Student: The target is cytochrome b pre-mRNA-processing protein 3 from Sphingomonadales: MSILSRLFAKADPREAMRPLYNAIVMRGREPHWYAQGGVPDTLDGRFDMIAAILSFLLLRLEGKADHKQESVWLTEIFVEDMDGQLREIGIGDVIVGKHIGKMMSALGGRLTAYRSAVRGGEGLEDVLARNLYRGNPPRAEAMSHVVEGLTAFWEALGFAPAEALLEGRLP

The starting minibinder is: QNYTKEQRIQILQLMGIVGGDNVKDMKELGEKVDQEEFNEILKLWVETEDADEFGEAMIKYMKEFFKKQ

Here is the predicted structure of the unmutated complex.
């Protein structure tokens, strides 16, 4: 935790996860996912790419109760960013409340799929075709780019100290 | 509640994000629905519990909607 993150955590403890959340978003915005990987540079594709990076972080933080709170905070920040867009439109609170539930459901489904991929239950290529490309997978070279990039990222996450990750230092 | 056409498009696109591979680009739908049709979609949004249920309901709705066009 940086000194600035600790100060913000006193007002809202979830803000301690803001540096990691920002790093996840920045990683998902890297141009090579879209240019070489063929991820659509659309609202959907940008959301799907960030959700993939977030899923790998959540999977890396799984297993020990020590990081359960941080994973919850990270998820809440993600969902509330999308919630804020609906509130800016002026949509009613009941409809916004349903958005939170559905977003949590969608993220949970992606997390389950990516968990299956890293445990060998389903091929990462198949998971990506469904969750990153929404049923429209790219050419084989572009798919290989993303598979190789995410595989290397997952491996690097395994070697990174959790403390560094929680401070927003992604490999 | 009455929404402008621009608001309906924005809301539908945000809903489409959670629909996953079950729901296509919502922009065309939002450009074509009237207020009553949009209210039907809001009802589906409120009545479904999770993203998969919403996505399945929207696939059925969009098929019927575009048949009538």
């Amino acid at each position: 935790m940086s000194i600035l993150s600790r100060l913000f955590a006193k007002a809202d403890p979830r803000e301690a996860m803001r540096p990691l959340y920002n790093a996840i978003v920045m990683r998902g915005r890297e141009p090579h996912w879209y240019a070489q990987g063929g991820v659509p540079d659309t609202l959907d594709g940008r959301f799907d790419m960030i959700a993939a990076i977030l899923s790998f972080l959540l999977l890396r933080l799984e297993g020990k109760a020590d990081h359960k709170q941080e994973s919850v905070w990270l998820t809440e920040i993600f969902v509330e960013d999308m919630d804020g867009q609906l509130r800016e439109i002026g949509i009613g609170d009941v409809i916004v409340g349903k958005h939170i539930g559905k977003m949590m459901s969608a993220l949970g489904g992606r997390l389950t799929a990516y968990r299956s991929a890293v445990r060998g239950g389903e091929g990462l290529e198949d998971v990506l075709a469904r969750n990153l490309y929404r049923g429209n997978p790219p050419r084989a070279e572009a798919m290989s780019h993303v598979v190789e990039g995410l595989t290397a990222f997952w491996e690097a996450l395994g070697f990174a100290p959790a403390e560094a990750l929680l401070e927003g230092r992604l490999p | 509640q009455n929404y402008t056409k621009e608001q309906r498009i924005q809301i539908l696109q945000l809903m489409g994000i959670v629909g996953g591979d079950n729901v296509k680009d919502m922009k065309e739908l939002g450009e074509k629905v009237d207020q009553e049709e949009f209210n039907e979609i809001l009802k589906l949004w409120v009545e479904t519990e999770d993203a998969d249920e919403f996505g399945e309901a929207m696939i059925k709705y969009m098929k019927e909607f575009f048949k009538k066009q």

Tutor: All structures and outcomes here are model predictions, untested by experiment.

Student: Binder W45 lies against target I95, K98, H99 and K102, T48's backbone hydrogen-bonds to target K102, and V23 grazes target R134. Rate V23E/W45T/T48Q as positive, negative or null for affinity.

Tutor: Strongly negative, the predictions say, with no reliable bound arrangement. Losing the aromatic ring may matter, though three changes share the blame.

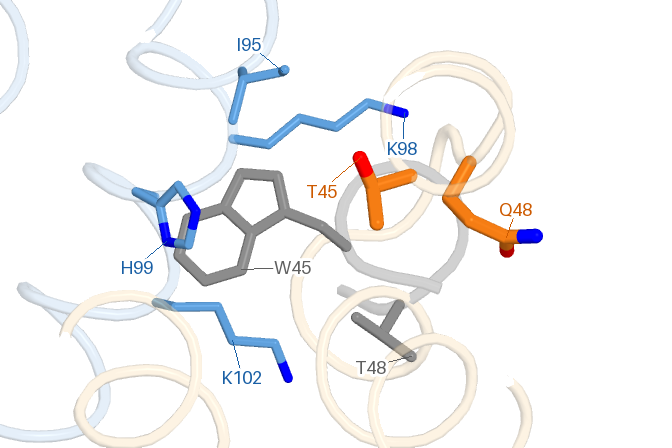
W45T/T48Q near target I95 and K102, with old side chains gray, new ones orange and target residues blue. In every panel, a dashed line is a polar contact in that particular model; the discussion ignores those that don't recur across predictions.

Student: I11 touches target I91, L14 touches target L86, and D50 skims target K102 and S105. Does binding get worse or better with I11Y/L14F/D50E?

Tutor: Worse, by prediction. The mutant's placement is uncertain; two added rings might crowd helix 1.

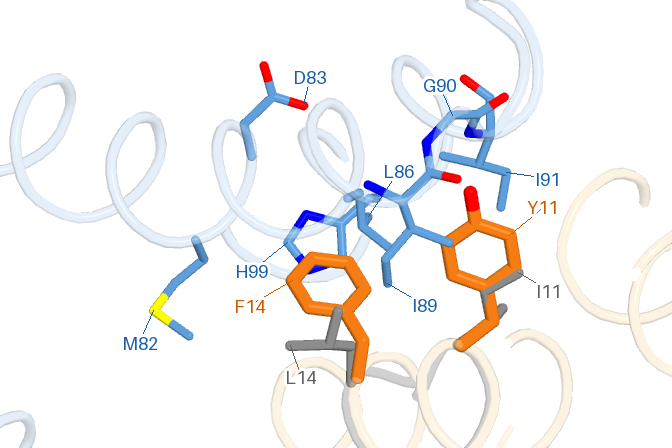
I11Y/L14F overlaid on the starting pose, near target L86 and I91.

Student: Is L14F/T48S, at the contacts with target L86 and K102, an improvement or a regression?

Tutor: A predicted regression, without a dependable pose. L14F recurs, but is not isolated.

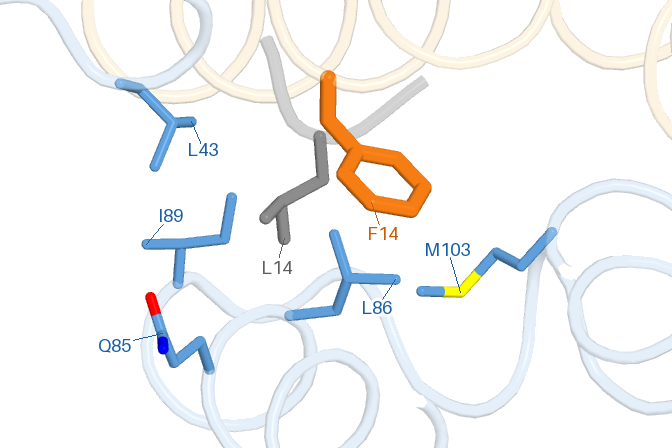
L14F near target Q85, L86 and I89.

Student: G20 and D21 graze target R134, while A51 meets target K102, S105 and A106. Say what G20M/D21L/A51V does to the interaction.

Tutor: Nothing notable; the modelled interaction holds. M20 rests on target R134, and V51 on target S105 and A106, but the backbone hydrogen bond to S105 goes. Gains and losses may cancel.

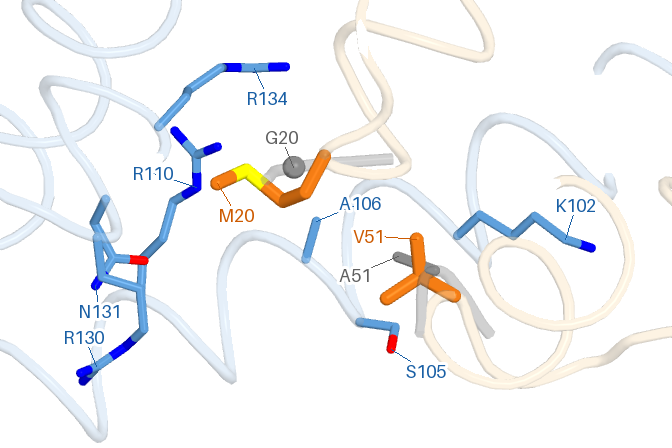
G20M/A51V near target R134, S105 and A106.

Student: V18 sits against target K102 and M103, while Y3 and D50 only brush the target. Does Y3F/V18L/D50S make the binder stickier?

Tutor: No, less sticky in the model, with no clear docking. Leucine may overfill valine's space.

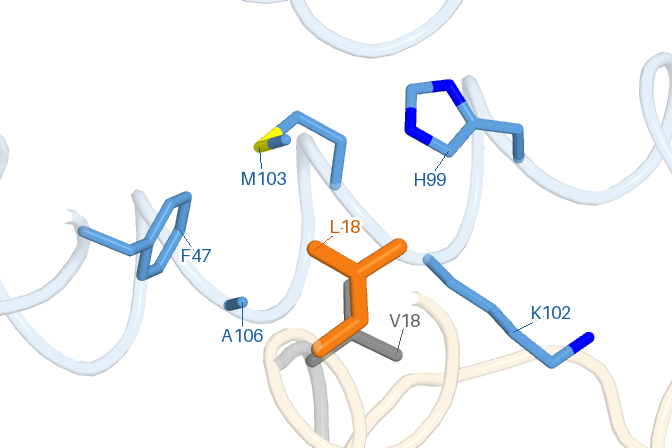
V18L near target K102 and M103.

Student: I17 touches target L43 and F47, and its backbone bonds to target R134. Is I17V positive, negative or null?

Tutor: Null for predicted affinity. V17 keeps those contacts and adds target D44, so a shorter branched side chain apparently suffices. The start remains the current lead.

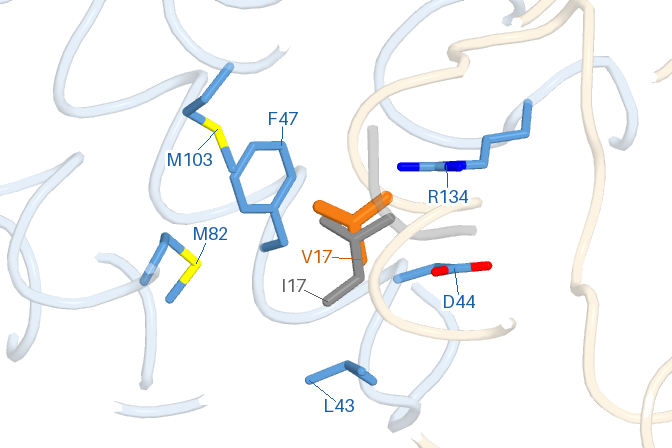
I17V near target L43, D44 and F47.

Student: Q10 and I11 meet target I89 and I91 respectively, and W45 spans target I95 to K102. Is binding worse or better with Q10D/I11W/W45H?

Tutor: Worse, as computed. Without a trustworthy pose, contacts cannot explain why.

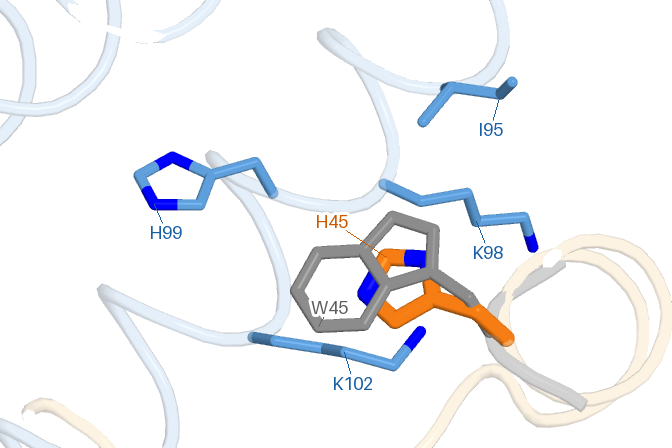
W45H overlaid on the starting pose, near target H99 and K102.

Student: A51 nestles against target K102 and A106. Is A51W an improvement or a regression?

Tutor: A predicted regression, with no settled pose. A site tolerating valine probably lacks room for tryptophan.

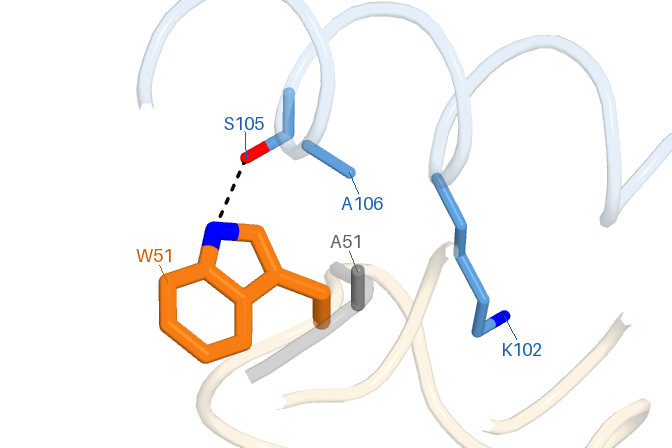
A51W near target K102, S105 and A106.

Student: N22 has no lasting contact, and W45 hydrogen-bonds to target I95's backbone. Say what N22K/W45Y does.

Tutor: It tightens the predicted interaction and becomes the current lead. Y45 keeps tryptophan's packing partners but hydrogen-bonds to target H99 instead. A ring bearing a hydroxyl plausibly suits this partly polar patch, though K22 could contribute without steady contact.

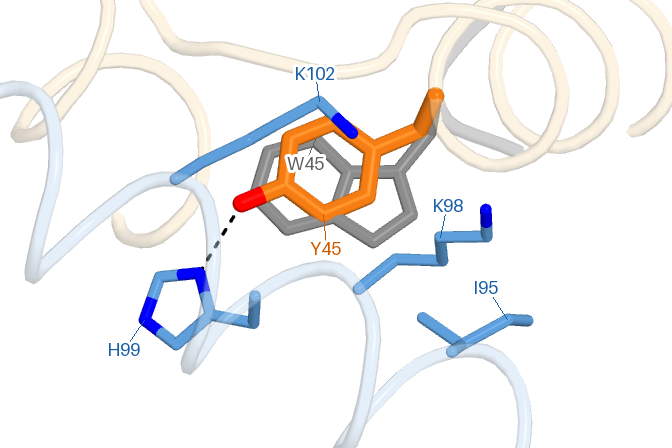
W45Y near target I95, H99 and K102.

Student: Q10 leans on target I89, and D50 skims target K102 and S105. Does Q10D/D50Q make this lead stickier?

Tutor: No, far less sticky by prediction, and not reliably placed. Aspartate may be too short and charged beside isoleucine, or D50's charge may have helped near the lysine.

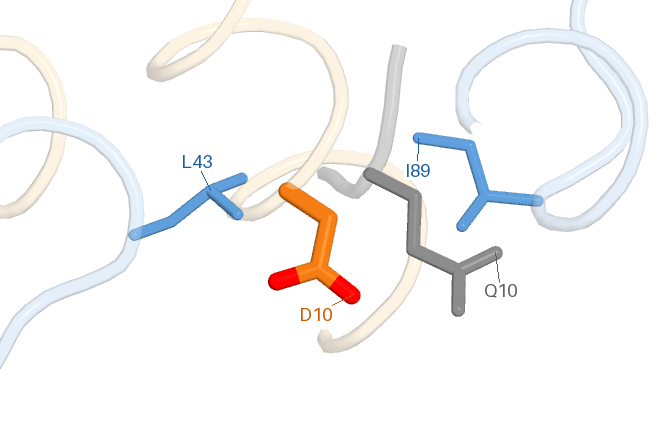
Q10D near target L43 and I89.

Student: L14 touches target Q85 and L86, M15 has no steady partner, and D21 rests on target R134. Rate L14H/M15F/D21L for affinity.

Tutor: Strongly positive in the model, making it the current lead. H14 retains target L86, F15 reaches target I91 and I95, and the backbones of L21 and V23 bond to target R134 and D44 respectively, while G20 loses its bond to R134. Added hydrophobic coverage may help, but the credit is shared.

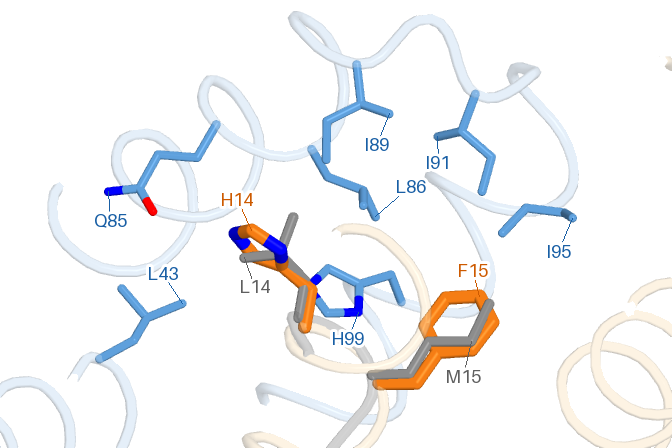
L14H/M15F near target L86, I91 and I95.

Student: A51 still touches target K102 and A106, with a backbone bond to target S105. Is binding worse or better with A51W here?

Tutor: Worse, the model suggests. W51 lies on S105 and A106 but loses that bond and the K102 contact, probably through excess bulk.

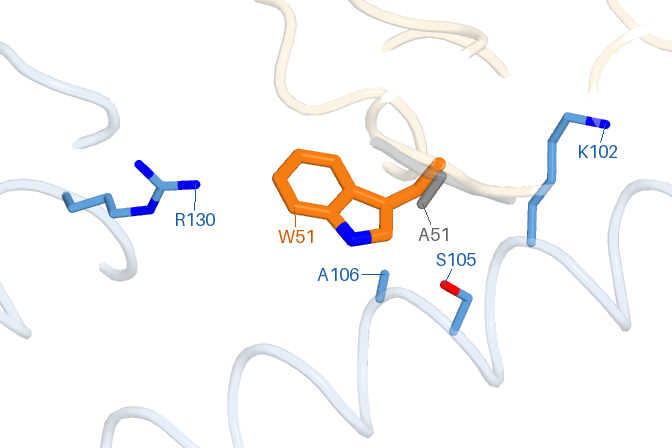
A51W near target K102, S105 and A106.

Student: H14 contacts target L86, and V46 hardly reaches target I95 and K98. Is H14S/V46M an improvement or a regression?

Tutor: Neither; it is predicted to perform on par, so the lead stands. S14 keeps L86 and M46 engages target V94, I95 and K98, perhaps offset by contacts lost at binder Q7, F15 and Y45.

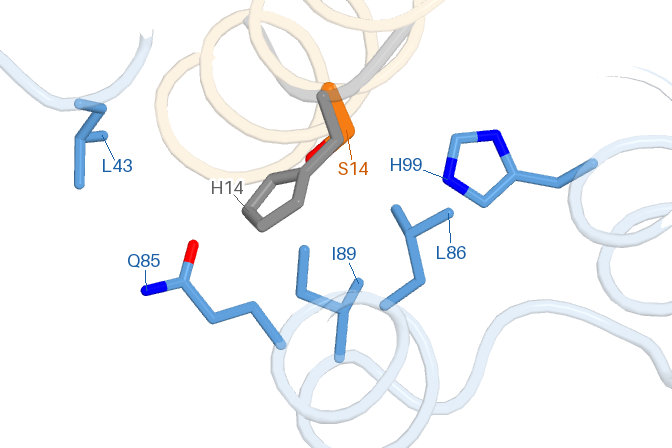
H14S near target Q85 and L86.

Student: I11 lies against target I89 and I91, and Y45 against target I95, H99 and K102. Say what I11F/Y45R does.

Tutor: It greatly loosens the computed interaction, leaving no credible pose. Arginine may be repelled by the target's nearby lysines, and F11 may crowd its neighbours.

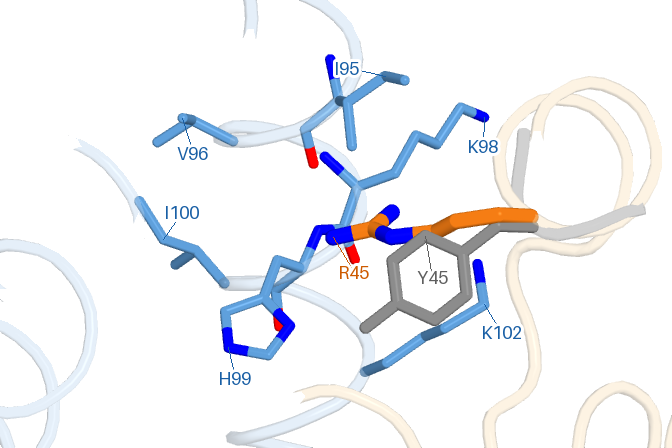
Y45R overlaid on the lead's pose, near target K98, H99 and K102.

Student: H14 rests on target L86. Does H14A make the binder stickier?

Tutor: Yes, stickier by prediction, and it becomes the current lead. A14 still touches L86, while binder Q7, F15 and Y45 each lose a contact, so contacts don't explain the gain. Alanine's small size and preference for helices might.

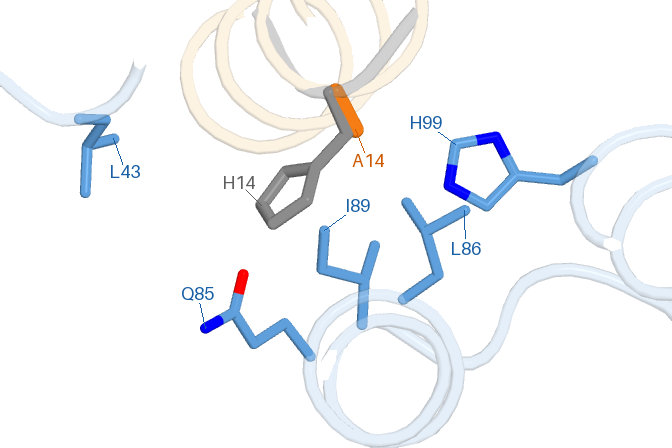
H14A near target L86 and I89.

Student: F15 sits on target I95. Rate F15L for affinity.

Tutor: Negative, as modelled. L15 loses I95 and only grazes target L86 and H99. This lone change suggests the ring's reach matters.

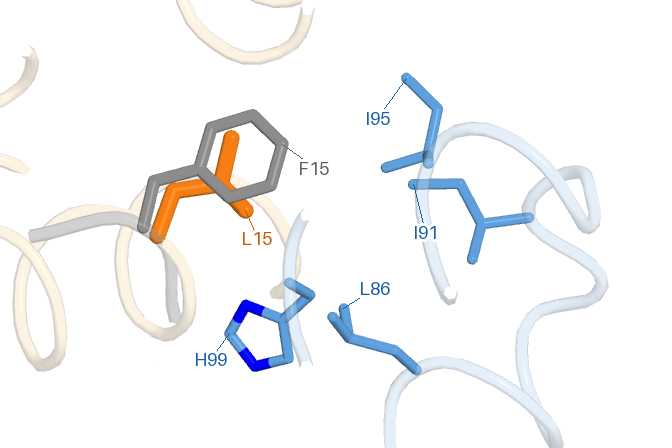
F15L near target L86, I95 and H99.

Student: A14 touches target L86, K22 brushes target D44, R134 and N136, and T48's backbone bonds to target K102. Is binding worse or better with A14F/K22N/T48S?

Tutor: Much worse, by prediction. Yet F14 adds target Q85 and I89, and S48 adds a hydrogen bond to K102. The contacts don't account for it; strain from the ring or the lost lysine might.

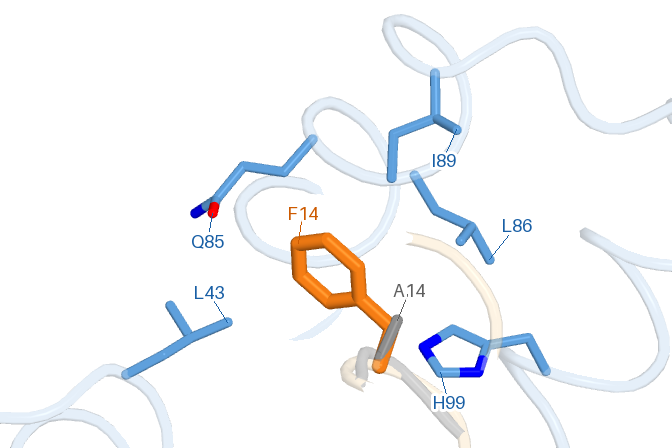
A14F near target Q85, L86 and I89.

Student: V23 touches target D44 and bonds to it through the backbone. Is V23W an improvement or a regression?

Tutor: A large predicted regression. W23 keeps both interactions and adds target T42 and L43. Possibly the big ring shields the charged aspartate from water, at a cost.

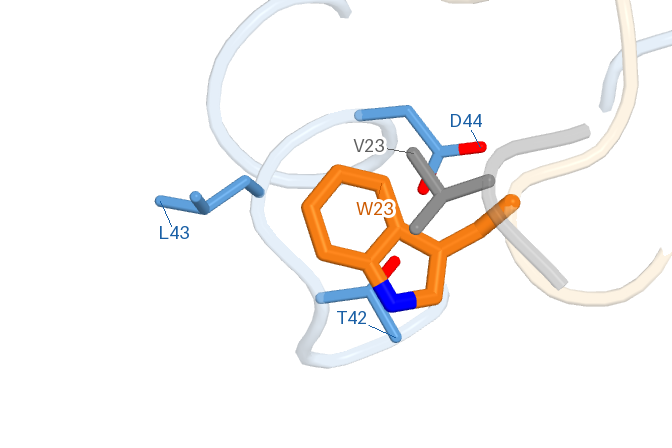
V23W near target T42, L43 and D44.

Student: G16's backbone bonds to target R134, K22 skims that same residue, and Y45 bonds to target H99. Say what G16Q/K22N/Y45W does.

Tutor: It sharply loosens the modelled interaction, and no convincing pose emerges. The mutant undoes the helpful N22K/W45Y pair, and glutamine may not fit where glycine approaches the target.

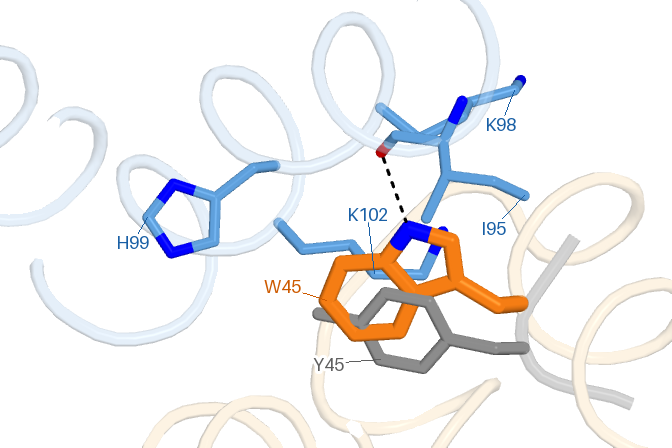
Y45W near target H99 and K102.

Student: Which design is best overall?

Tutor: The one carrying L14A/M15F/D21L/N22K/W45Y, predicted to bind far better than the start: QNYTKEQRIQILQAFGIVGGLKVKDMKELGEKVDQEEFNEILKLYVETEDADEFGEAMIKYMKEFFKKQ

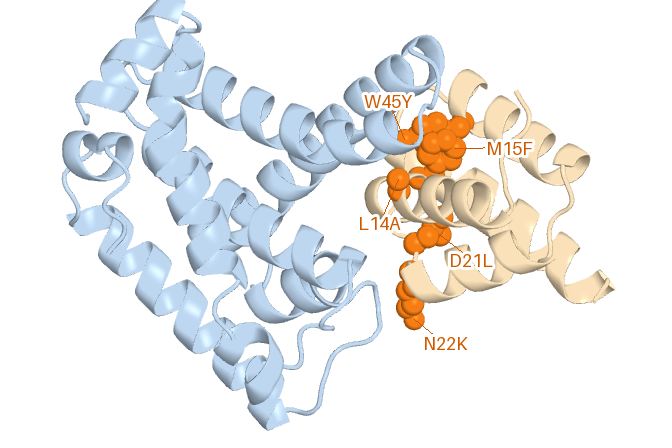
The final complex, with the target pale blue, the binder pale orange and side chains differing from the start as orange spheres.

Student: What does this target want from a binder?

Tutor: The predictions favor a hydrophobic face on helix 1, with each side chain sized to its spot. Binder I11 covers target L86, I89 and I91, a small alanine at 14 meets target L86, and phenylalanine at 15 reaches target I95. Isoleucine or valine at 17 suits target L43 and F47, and V18 fits against target H99, K102 and M103.

They also favor tyrosine at binder 45, bonding to target H99 and accompanied by lysine at 22, and compact side chains at 23 and 51. Backbone hydrogen bonds link binder G16, I17 and L21 to target R134, V23 to target D44, and T48 to target K102.

They disfavor tryptophan at 23 or 51 and leucine at 15. Less certainly, since these came with other changes, they disfavor aspartate at 10, aromatics at 11, phenylalanine at 14, and threonine, histidine or arginine at 45. Extra contacts alone do not ensure better predicted binding.